# Swapping residues in a nanobody against Flavobacterium TonB

The target was the energy transducer TonB from Flavobacterium, possibly just one domain of it: MKNLFFLILLFSFQTVLSQDNESSVAAGEELIYNVTDIDVKAEFPGGMDKFYKYFMKNFVRPENRIPGKILLSFVIESDGSIKRVQVVKSDVDEAFENEAIRILKLSPKWIPAEKDGKKVRTLLFFPVNS

The starting nanobody, numbered sequentially along its chain: DVQLVESGGGSVQAGGSLRLSCAASGKTSNILVFGWFRQAPGKEREGVAAGYPGVDIPYYADSVKGRFTVSLDNAENTVYLQMNSLKPEDTALYYCAATRTIIRNLLDPEKYEYWGQGTQVTVSS

Structure prediction before any mutation:
């Protein structure tokens, strides 16, 4: 009876330990470089003006919104994919935030950043006025 | 592998100004956030100001907005806190902190990996 109870507790403990930690680098995951300490910046294909056009073309504005600002952050991975999209600062409503996140997640692959001749992960910021 | 050293603390009368510095050394390439925190006697440590290297989008606690300015000198890996219009309630031990992780609340001290030893700021009436 007590031994069976121990086995159940150990099994439950194992499932709890699988929690994702958004604030830390996963095991085996490479570090993220800040934008001030990279040699070649990550860029949208065709440049950042093309990224702005991509974003504005695909953005569906919610009705009756209050004018405001949103700051998004995201990681450009070493393969050019976008990960870890989040709202850093916002004074707009949730519908606007969710639409901005959706458009970023749909982005084509970027040209990744480089440091010391190697493709690296970097954290980018994108301000949007509503 | 990242060391932070604060300086510039001291005593000043209410209405005065001080400028704190935080020199970062070691492997700073992966620092994503710098923050200033403070702890008054008998109070919990609280966030004051924070920012991202190379990004001019600072974040401030409501109690210091318009009076404090955070800035970064990326060439010297130094973070500054300009404190103007100081009040007696700004009296505290001030800490510089940094992290290599992506965080949501930049003023949450529990999210920071690296800490300086602190510099005392005392504001007399």
């Amino acid at each position: 009876m007590k031994n069976l109870f121990f086995l159940i507790l150990l099994f439950s403990f194992q499932t709890v330990l699988s929690q994702d930690n958004e604030s830390s680098v996963a095991a085996g995951e490479e570090l993220i470089y800040n934008v001030t300490d990279i040699d070649v910046k990550a860029e949208f294909p065709g440049g950042m003006d093309k990224f702005y056009k991509y974003f504005m073309k695909n953005f569906v504005r919610p009705e009756n919104r209050i004018p405001g600002k949103i700051l998004l952050s995201f990681v450009i991975e070493s393969d050019g994919s976008i990960k870890r999209v989040q709202v850093v600062k916002s004074d707009v409503d949730e519908a606007f935030e969710n639409e901005a996140i959706r458009i970023l997640k749909l982005s084509p692959k970027w040209i990744p950043a480089e440091k010391d001749g190697k493709k690296v992960r970097t954290l980018l910021f994108f301000p949007v006025n509503s | 592998d990242v060391q932070l050293v604060e300086s510039g603390g001291g005593s000043v009368q209410a209405g005065g100004s001080l400028r704190l510095s935080c020199a970062a050394s070691g492997k700073t390439s992966n620092i994503l956030v710098f923050g200033w925190f403070r702890q008054a006697p008998g109070k919990e440590r609280e966030g004051v100001a924070a920012g991202y290297p190379g990004v001019d989008i600072p974040y401030y606690a409501d109690s210091v907005k318009g009076r404090f300015t955070v800035s970064l000198d990326n060439a010297e890996n130094t973070v500054y806190l300009q404190m103007n219009s100081l009040k007696p309630e700004d009296t505290a031990l001030y800490y510089c902190a940094a992290t290599r992780t992506i965080i949501r609340n930049l003023l949450d001290p529990e999210k920071y990996e690296y800490w300086g030893q602190g510099t005392q700021v005392t504001v007399s009436s």

Nothing was measured in a lab, so every structure and outcome here is a computer prediction.

1. The first mutant changed isoleucine 102 to proline and glutamate 113 to aspartate, both in the nanobody's CDR3. Ile102 had rested against the target's Ile32 and Arg84, while Glu113 had no lasting contact. Predicted affinity was higher, and this became the working design. Pro102 kept both neighbors, added the target's Leu123 and hydrogen-bonded through its backbone to Gln86. Proline restricts the backbone and may have held the loop in a useful shape. Asp113 stayed clear of the target, making proline the likelier contributor, though neither swap was tested alone.

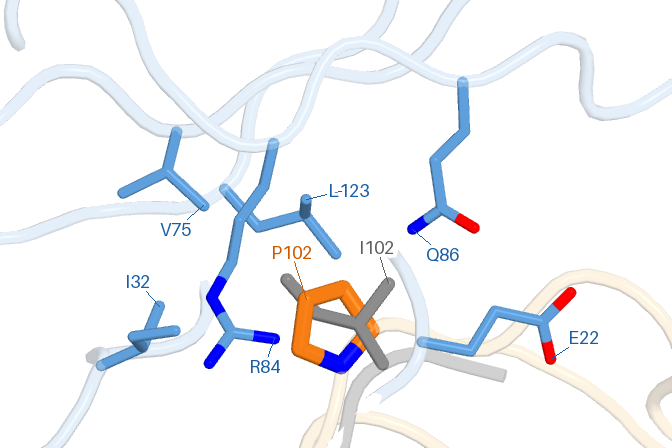
Isoleucine 102 to proline near the target's Ile32, Arg84, Gln86 and Leu123, with the old side chain gray, the new one orange and target residues blue. In every panel, a dashed line is a polar contact in that particular model; the text counts only contacts that most of the models share.

2. Next came asparagine 30 to glycine in CDR1 and glycine 54 to alanine in CDR2. Asn30 had touched the target's Leu31 and Ile32, hydrogen-bonding to the latter's backbone, and Gly54 had only grazed Val35 and Thr36. The pair was predicted to improve binding, and both swaps joined the working design. Gly30 merely brushed Ile32 and the binder's Ser29 lost its hold on Tyr33 and Asn34, but Ala54 met the target's Phe125. The binder's Tyr59 and Arg104 gained hydrogen bonds to Lys89 and Gln86, respectively. Loosening CDR1 may have let the other loops settle against the target's strands.

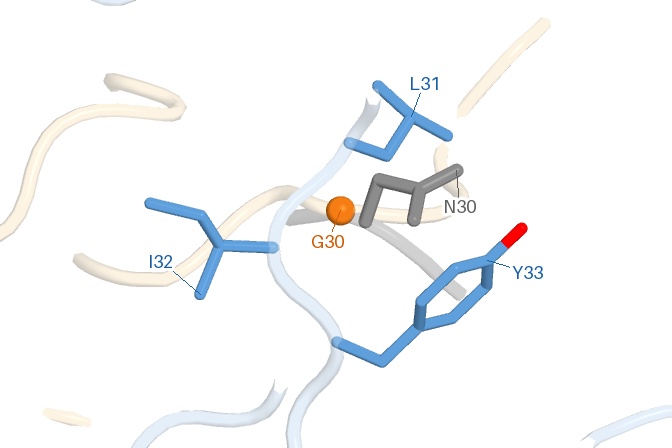
Asparagine 30 to glycine beside the target's Leu31, Ile32 and Tyr33.

3. This mutant took tyrosine 52 to glutamate and tyrosine 59 to phenylalanine, both in CDR2. Tyr52 had lain against the target's Val88, Leu123 and Phe125, and Tyr59 had touched Val88 and Lys89 and hydrogen-bonded to their backbone. By the model, the result was far less likely to bind, and it was dropped. No reliable bound arrangement emerged. A charge on a hydrophobic patch is costly, and phenylalanine lacks tyrosine's hydrogen-bonding hydroxyl, so either swap could have done harm.

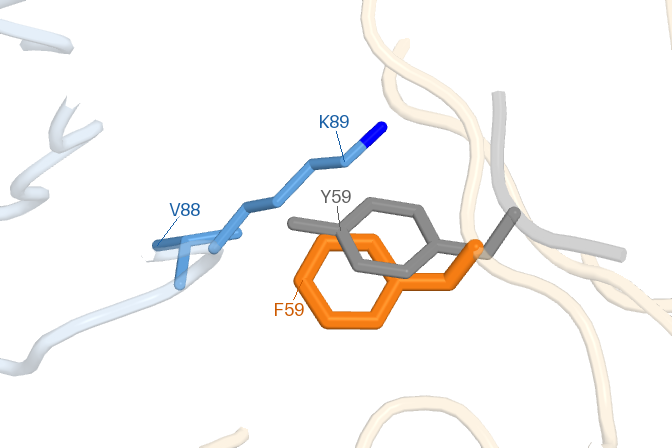
Tyrosine 59 to phenylalanine with the target's Val88 and Lys89.

4. Serine 29 to isoleucine in CDR1 was paired with isoleucine 57 to valine in CDR2. Ser29 had just skimmed the target's Leu31, while Ile57 had leaned on Leu71 and Lys89. Predicted affinity hardly moved, so the working design stayed. Ile29 reached the target's Tyr33 and Asp37, and the shorter Val57 kept both partners. Elsewhere, the binder's Tyr59 lost its packing with Val88 and its bond to Lys89, and Arg104 lost its bond to Val87. The gains and losses may have cancelled.

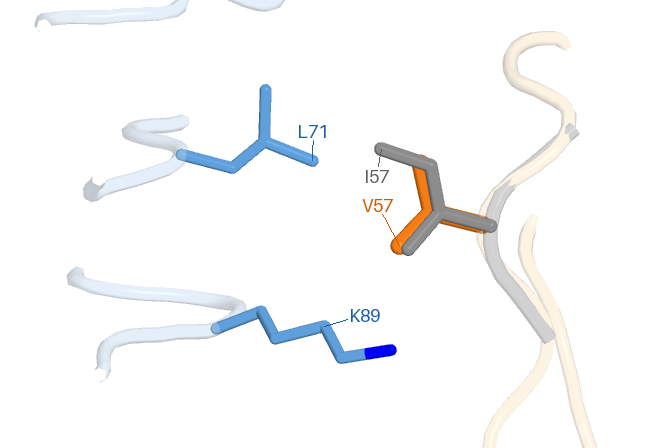
Isoleucine 57 to valine next to the target's Leu71 and Lys89.

5. Here the swaps were tyrosine 52 to methionine and, in CDR3, arginine 104 to isoleucine. Tyr52 had covered the hydrophobic patch. Arg104 had formed a salt bridge with the target's Glu97 and hydrogen bonds to the backbone of Val87, while its own backbone bonded to Glu22 and Gln86. The combination was predicted to impair binding severely and was discarded. The model could not place it with confidence. Methionine lacks a flat ring and isoleucine offers no charge to the acidic neighbors, and either could explain the loss.

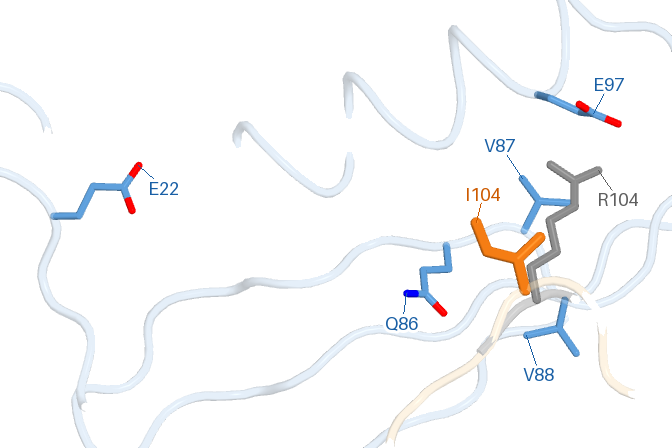
Arginine 104 to isoleucine among the target's Glu22, Gln86, Val87 and Glu97.

6. Isoleucine 31 to leucine in CDR1 came with tyrosine 52 to isoleucine. The binder's Ile31 had used its backbone to bond to the target's Asn34, and Tyr52 had spanned Val88, Leu123 and Phe125. Predicted affinity was much lower, and neither swap was kept. The new leucine preserved the backbone bond, but Ile52 reached only Phe125, and the binder's Ile57 and Tyr59 lost contacts around Val88 and Lys89. This suggested that a hydrophobic side chain at 52 also needed the breadth to cover the patch.

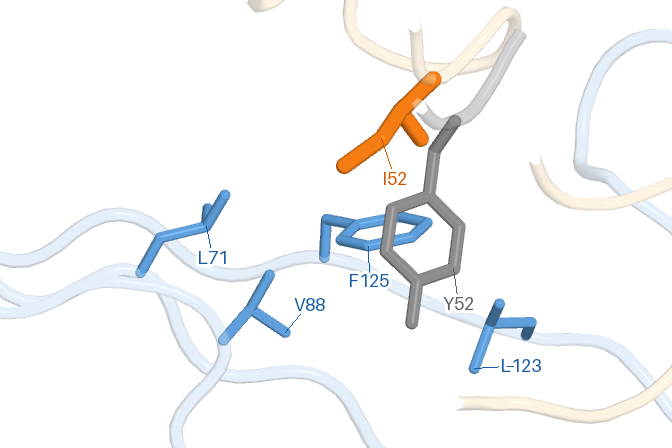
Tyrosine 52 to isoleucine facing the target's Leu71, Val88, Leu123 and Phe125.

7. The next mutant carried tyrosine 52 to histidine and, in CDR3, isoleucine 103 to alanine. Unlike the well-seated Tyr52, Ile103 had only brushed the target, at Glu22 and Gln86. The model made this one much less likely to bind, leaving the working design in place. His52 touched Phe125 alone, and Ala103 grazed Gln86. The binder's Ala54 picked up Asn34, while Arg104 lost its bond to Val87. Histidine's smaller, more polar ring was probably a poor substitute, although Ile103 might also have supported its loop.

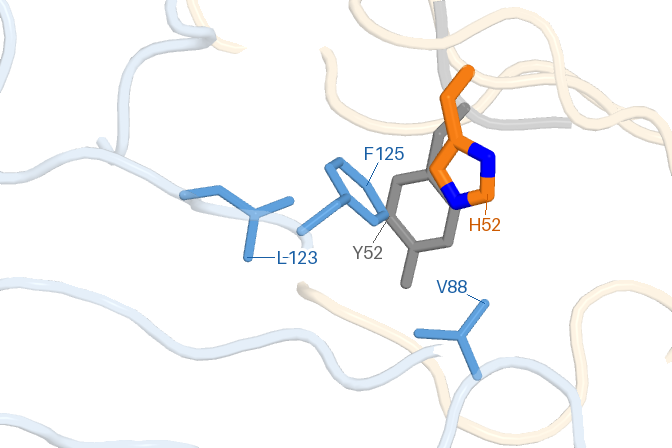
Tyrosine 52 to histidine with the target's Val88, Leu123 and Phe125.

8. Alanine 54 to histidine was tried with isoleucine 103 to asparagine. Ala54 had sat against the target's Phe125, and Ile103 at the fringe of Glu22 and Gln86. Predicted affinity was lower, and the mutant was set aside. His54 left Phe125 for the target's Asn34 and Thr36, hydrogen-bonding to the threonine, while Asn103 remained peripheral. The new polar contact may not have repaid the lost hydrophobic one, but the swap at 103 could share the blame.

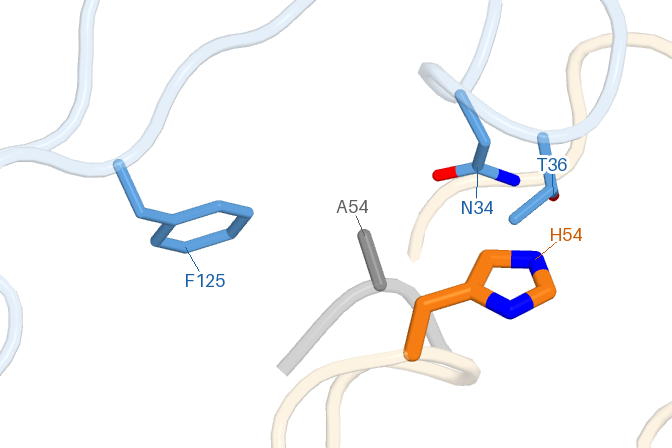
Alanine 54 to histidine near the target's Asn34, Thr36 and Phe125.

9. Serine 29 to isoleucine returned, now with arginine 104 to lysine. Ser29 had scarcely met the target's Leu31, whereas Arg104 had linked Glu22, Gln86, Val87 and Glu97. This mutant was about as likely to bind, by the model, and was not adopted. Ile29 touched the target's Tyr33, Asp37 and Lys115. Lys104 kept the backbone bonds to Glu22 and Gln86 and lay against Glu22, but gave up Val87 and the Glu97 salt bridge. CDR2 also shed some packing. A long, positive side chain may have mattered more than that particular bridge, unless Ile29 was compensating.

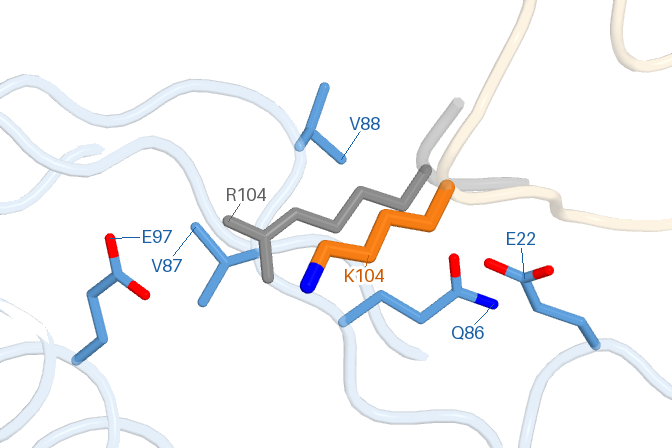
Arginine 104 to lysine among the target's Glu22, Gln86, Val87 and Glu97.

10. This mutant combined glycine 30 to tryptophan with alanine 54 to phenylalanine. Gly30 had made glancing contact with the target's Ile32, and Ala54 had touched Phe125. Predicted affinity fell sharply, and the swaps were rejected. No dependable complex was predicted, so there were no new contacts to read. Large rings in place of the smallest residues may have crowded the interface at either site.

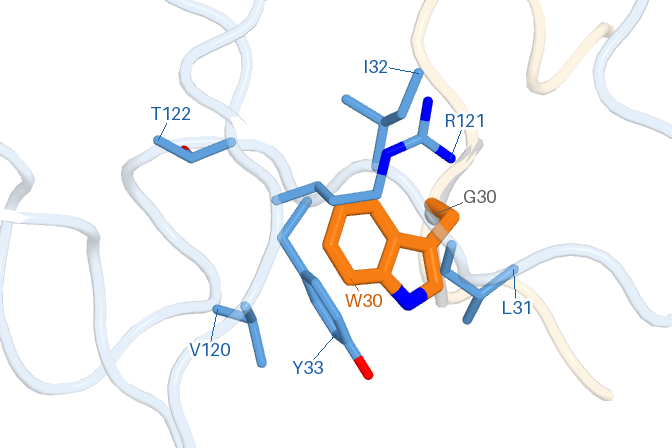
Glycine 30 to tryptophan, laid onto the working design's pose near the target's Leu31, Ile32, Tyr33 and Arg121.

11. Glycine 30 to asparagine restored the starting residue, alongside valine 33 to isoleucine, also in CDR1. Gly30 had skimmed the target's Ile32, and Val33 had no steady partner. Predicted binding was essentially unchanged, and the working design stood. Asn30 regained its bond to the backbone of the target's Ile32 and touched Leu31 and Tyr33, while the binder's Ile33 stayed out of contact. Its Tyr52 and Tyr59 lost some contacts, perhaps offsetting the gain. Glycine therefore did not appear essential at 30.

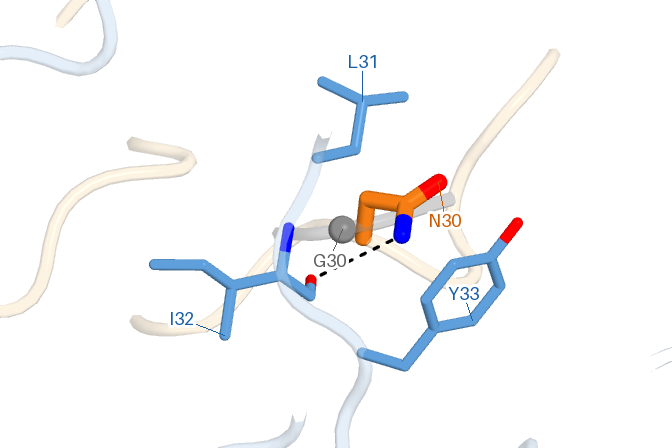
Glycine 30 to asparagine beside the target's Leu31, Ile32 and Tyr33.

12. Glycine 30 to tyrosine was joined by proline 102 to valine. Gly30 had hardly engaged the target, but Pro102 had nestled among its Ile32, Arg84 and Leu123 and bonded to Gln86. These swaps were predicted to impair binding greatly and went no further. Tyr30 met the target's Leu31 and Tyr33, while Val102 retained only Arg84. The binder's Arg104 lost its own bond to Gln86, and both CDR2 tyrosines lost contacts. CDR3 may have slipped without proline, or the bulk at 30 may have shifted the binder.

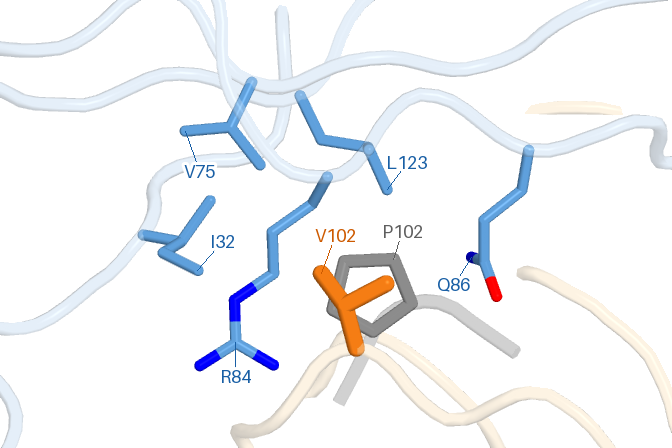
Proline 102 to valine with the target's Ile32, Arg84, Gln86 and Leu123.

13. The swaps this time were serine 29 to glycine and, in CDR3, arginine 100 to tyrosine. Ser29 had grazed the target's Leu31, and Arg100 had rested on it. By the model, the mutant was less likely to bind, so it was not kept. Tyr100 still lay on Leu31, and Gly29 brushed Tyr33, Asn34 and Asp37. Farther away, the binder's Tyr52 and Tyr59 lost contacts, but the same losses had been tolerated in mutant 11. The contacts did not explain this drop.

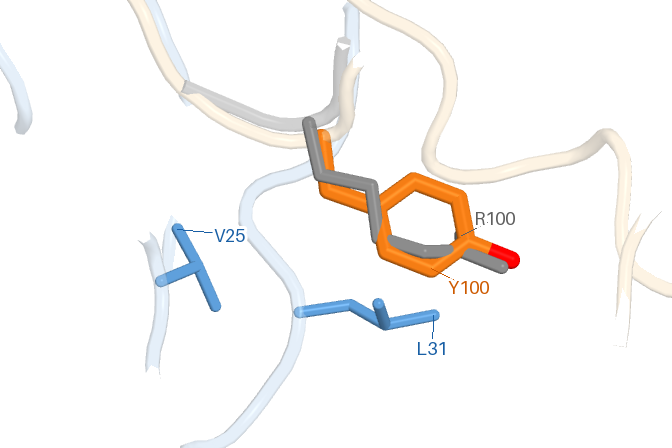
Arginine 100 to tyrosine next to the target's Val25 and Leu31.

14. Glycine 30 to lysine was tested with arginine 104 to tryptophan. Gly30 had sat at the edge of the target's Ile32, and Arg104 had reached from Glu22 to Glu97. Predicted affinity was far lower, and the working design was retained. The model found no convincing way to dock the mutant. Tryptophan put a bulky, neutral ring in an acidic neighborhood, a plausible cause, though the long lysine at 30 could also have interfered.

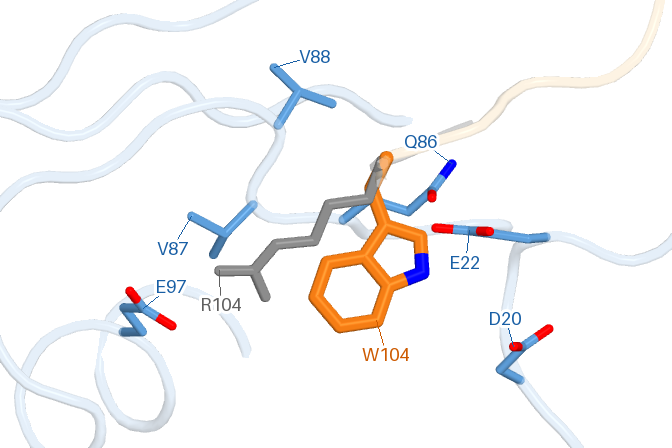
Arginine 104 to tryptophan, laid onto the working design's pose near the target's Asp20, Glu22, Gln86 and Glu97.

15. Leucine 32 to isoleucine in CDR1 went in with proline 102 to leucine. The binder's Leu32 and Pro102 had both pressed against the target's Ile32 and Leu123, with the proline also engaging Arg84 and Gln86. The pair was predicted to impair binding heavily and was abandoned. Its position on the target was left uncertain. Both replacements were hydrophobic, so this shared site probably depended on side-chain shape or loop geometry as well.

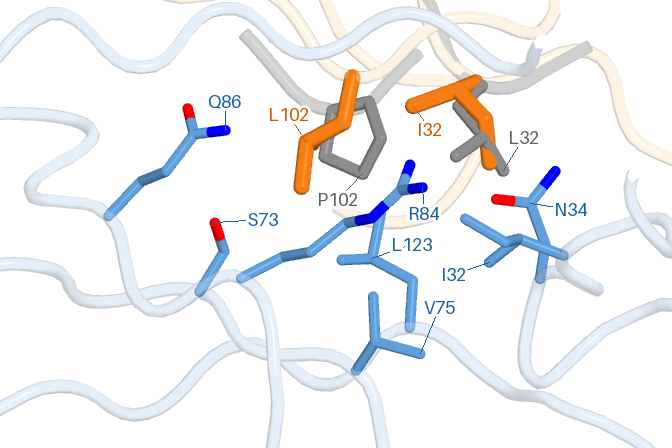
Proline 102 to leucine and leucine 32 to isoleucine around the target's Ile32, Arg84, Gln86 and Leu123.

16. Alanine 54 to threonine accompanied arginine 104 to tryptophan. Ala54 had touched the target's Phe125, and Arg104 had been bonded to Glu22, Gln86, Val87 and Glu97. The model judged this mutant far less likely to bind, and it was not carried forward. Thr54 moved to the target's Asn34 and Thr36, as histidine had. Trp104 lay against Glu22 and Gln86 and hydrogen-bonded to Glu22, but its backbone bonds and the links to Val87 and Glu97 were gone. Losing that polar network probably hurt, and leaving Phe125 may have added to the cost.

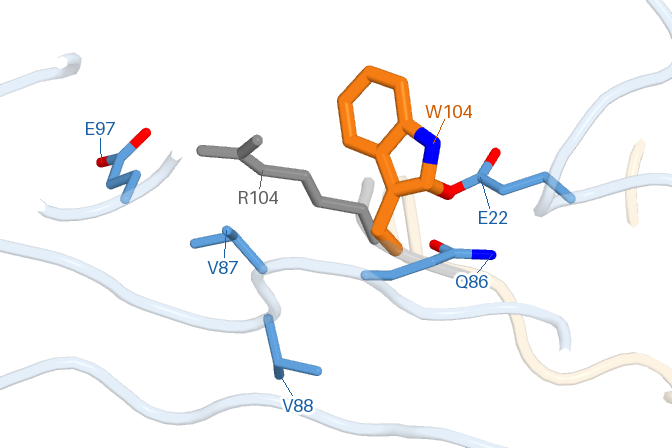
Arginine 104 to tryptophan among the target's Glu22, Gln86, Val87 and Glu97.

The best design overall was mutant 2, carrying asparagine 30 to glycine, glycine 54 to alanine, isoleucine 102 to proline and glutamate 113 to aspartate. Its interface was confidently modelled, and its predicted affinity was far higher than the starting nanobody's.

Its sequence was: DVQLVESGGGSVQAGGSLRLSCAASGKTSGILVFGWFRQAPGKEREGVAAGYPAVDIPYYADSVKGRFTVSLDNAENTVYLQMNSLKPEDTALYYCAATRTPIRNLLDPEKYDYWGQGTQVTVSS

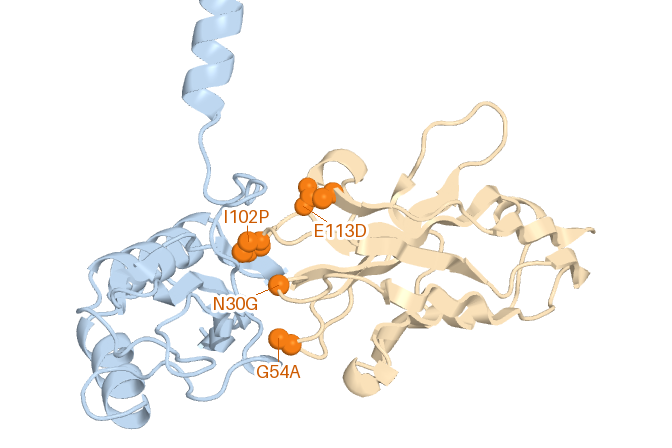
The final complex, with the target pale blue, the binder pale orange and side chains that differ from the start shown as orange spheres.

Because the swaps came in pairs, the preferences at single positions remained inferences. The predictions favored a broad aromatic side chain, tyrosine, at binder position 52, covering the target's Val88, Leu123 and Phe125. Around it, they favored a small alanine at 54 and Val55 against Phe125, an aliphatic residue at 57 against Leu71, and Tyr59 bonding to the backbone of Val88 and Lys89. The target's Ile32 and Leu123 were best served by the binder's Leu32 and Pro102, while the backbone at binder position 31 held Asn34.

In CDR3, the predictions favored a long, positive side chain at 104, arginine or possibly lysine, near the target's Glu22 and Glu97. The binder's Lys111 also paired with Glu22, Thr101 bonded to the backbone of Val25, and Arg100 rested on Leu31. Isoleucine at 29 or 33 and glycine or asparagine at 30 appeared acceptable. The predictions argued against replacing Tyr52, trading Pro102 for an aliphatic residue, putting a hydrophobic side chain at 104, or using large residues at 30 or anything bigger than alanine at 54.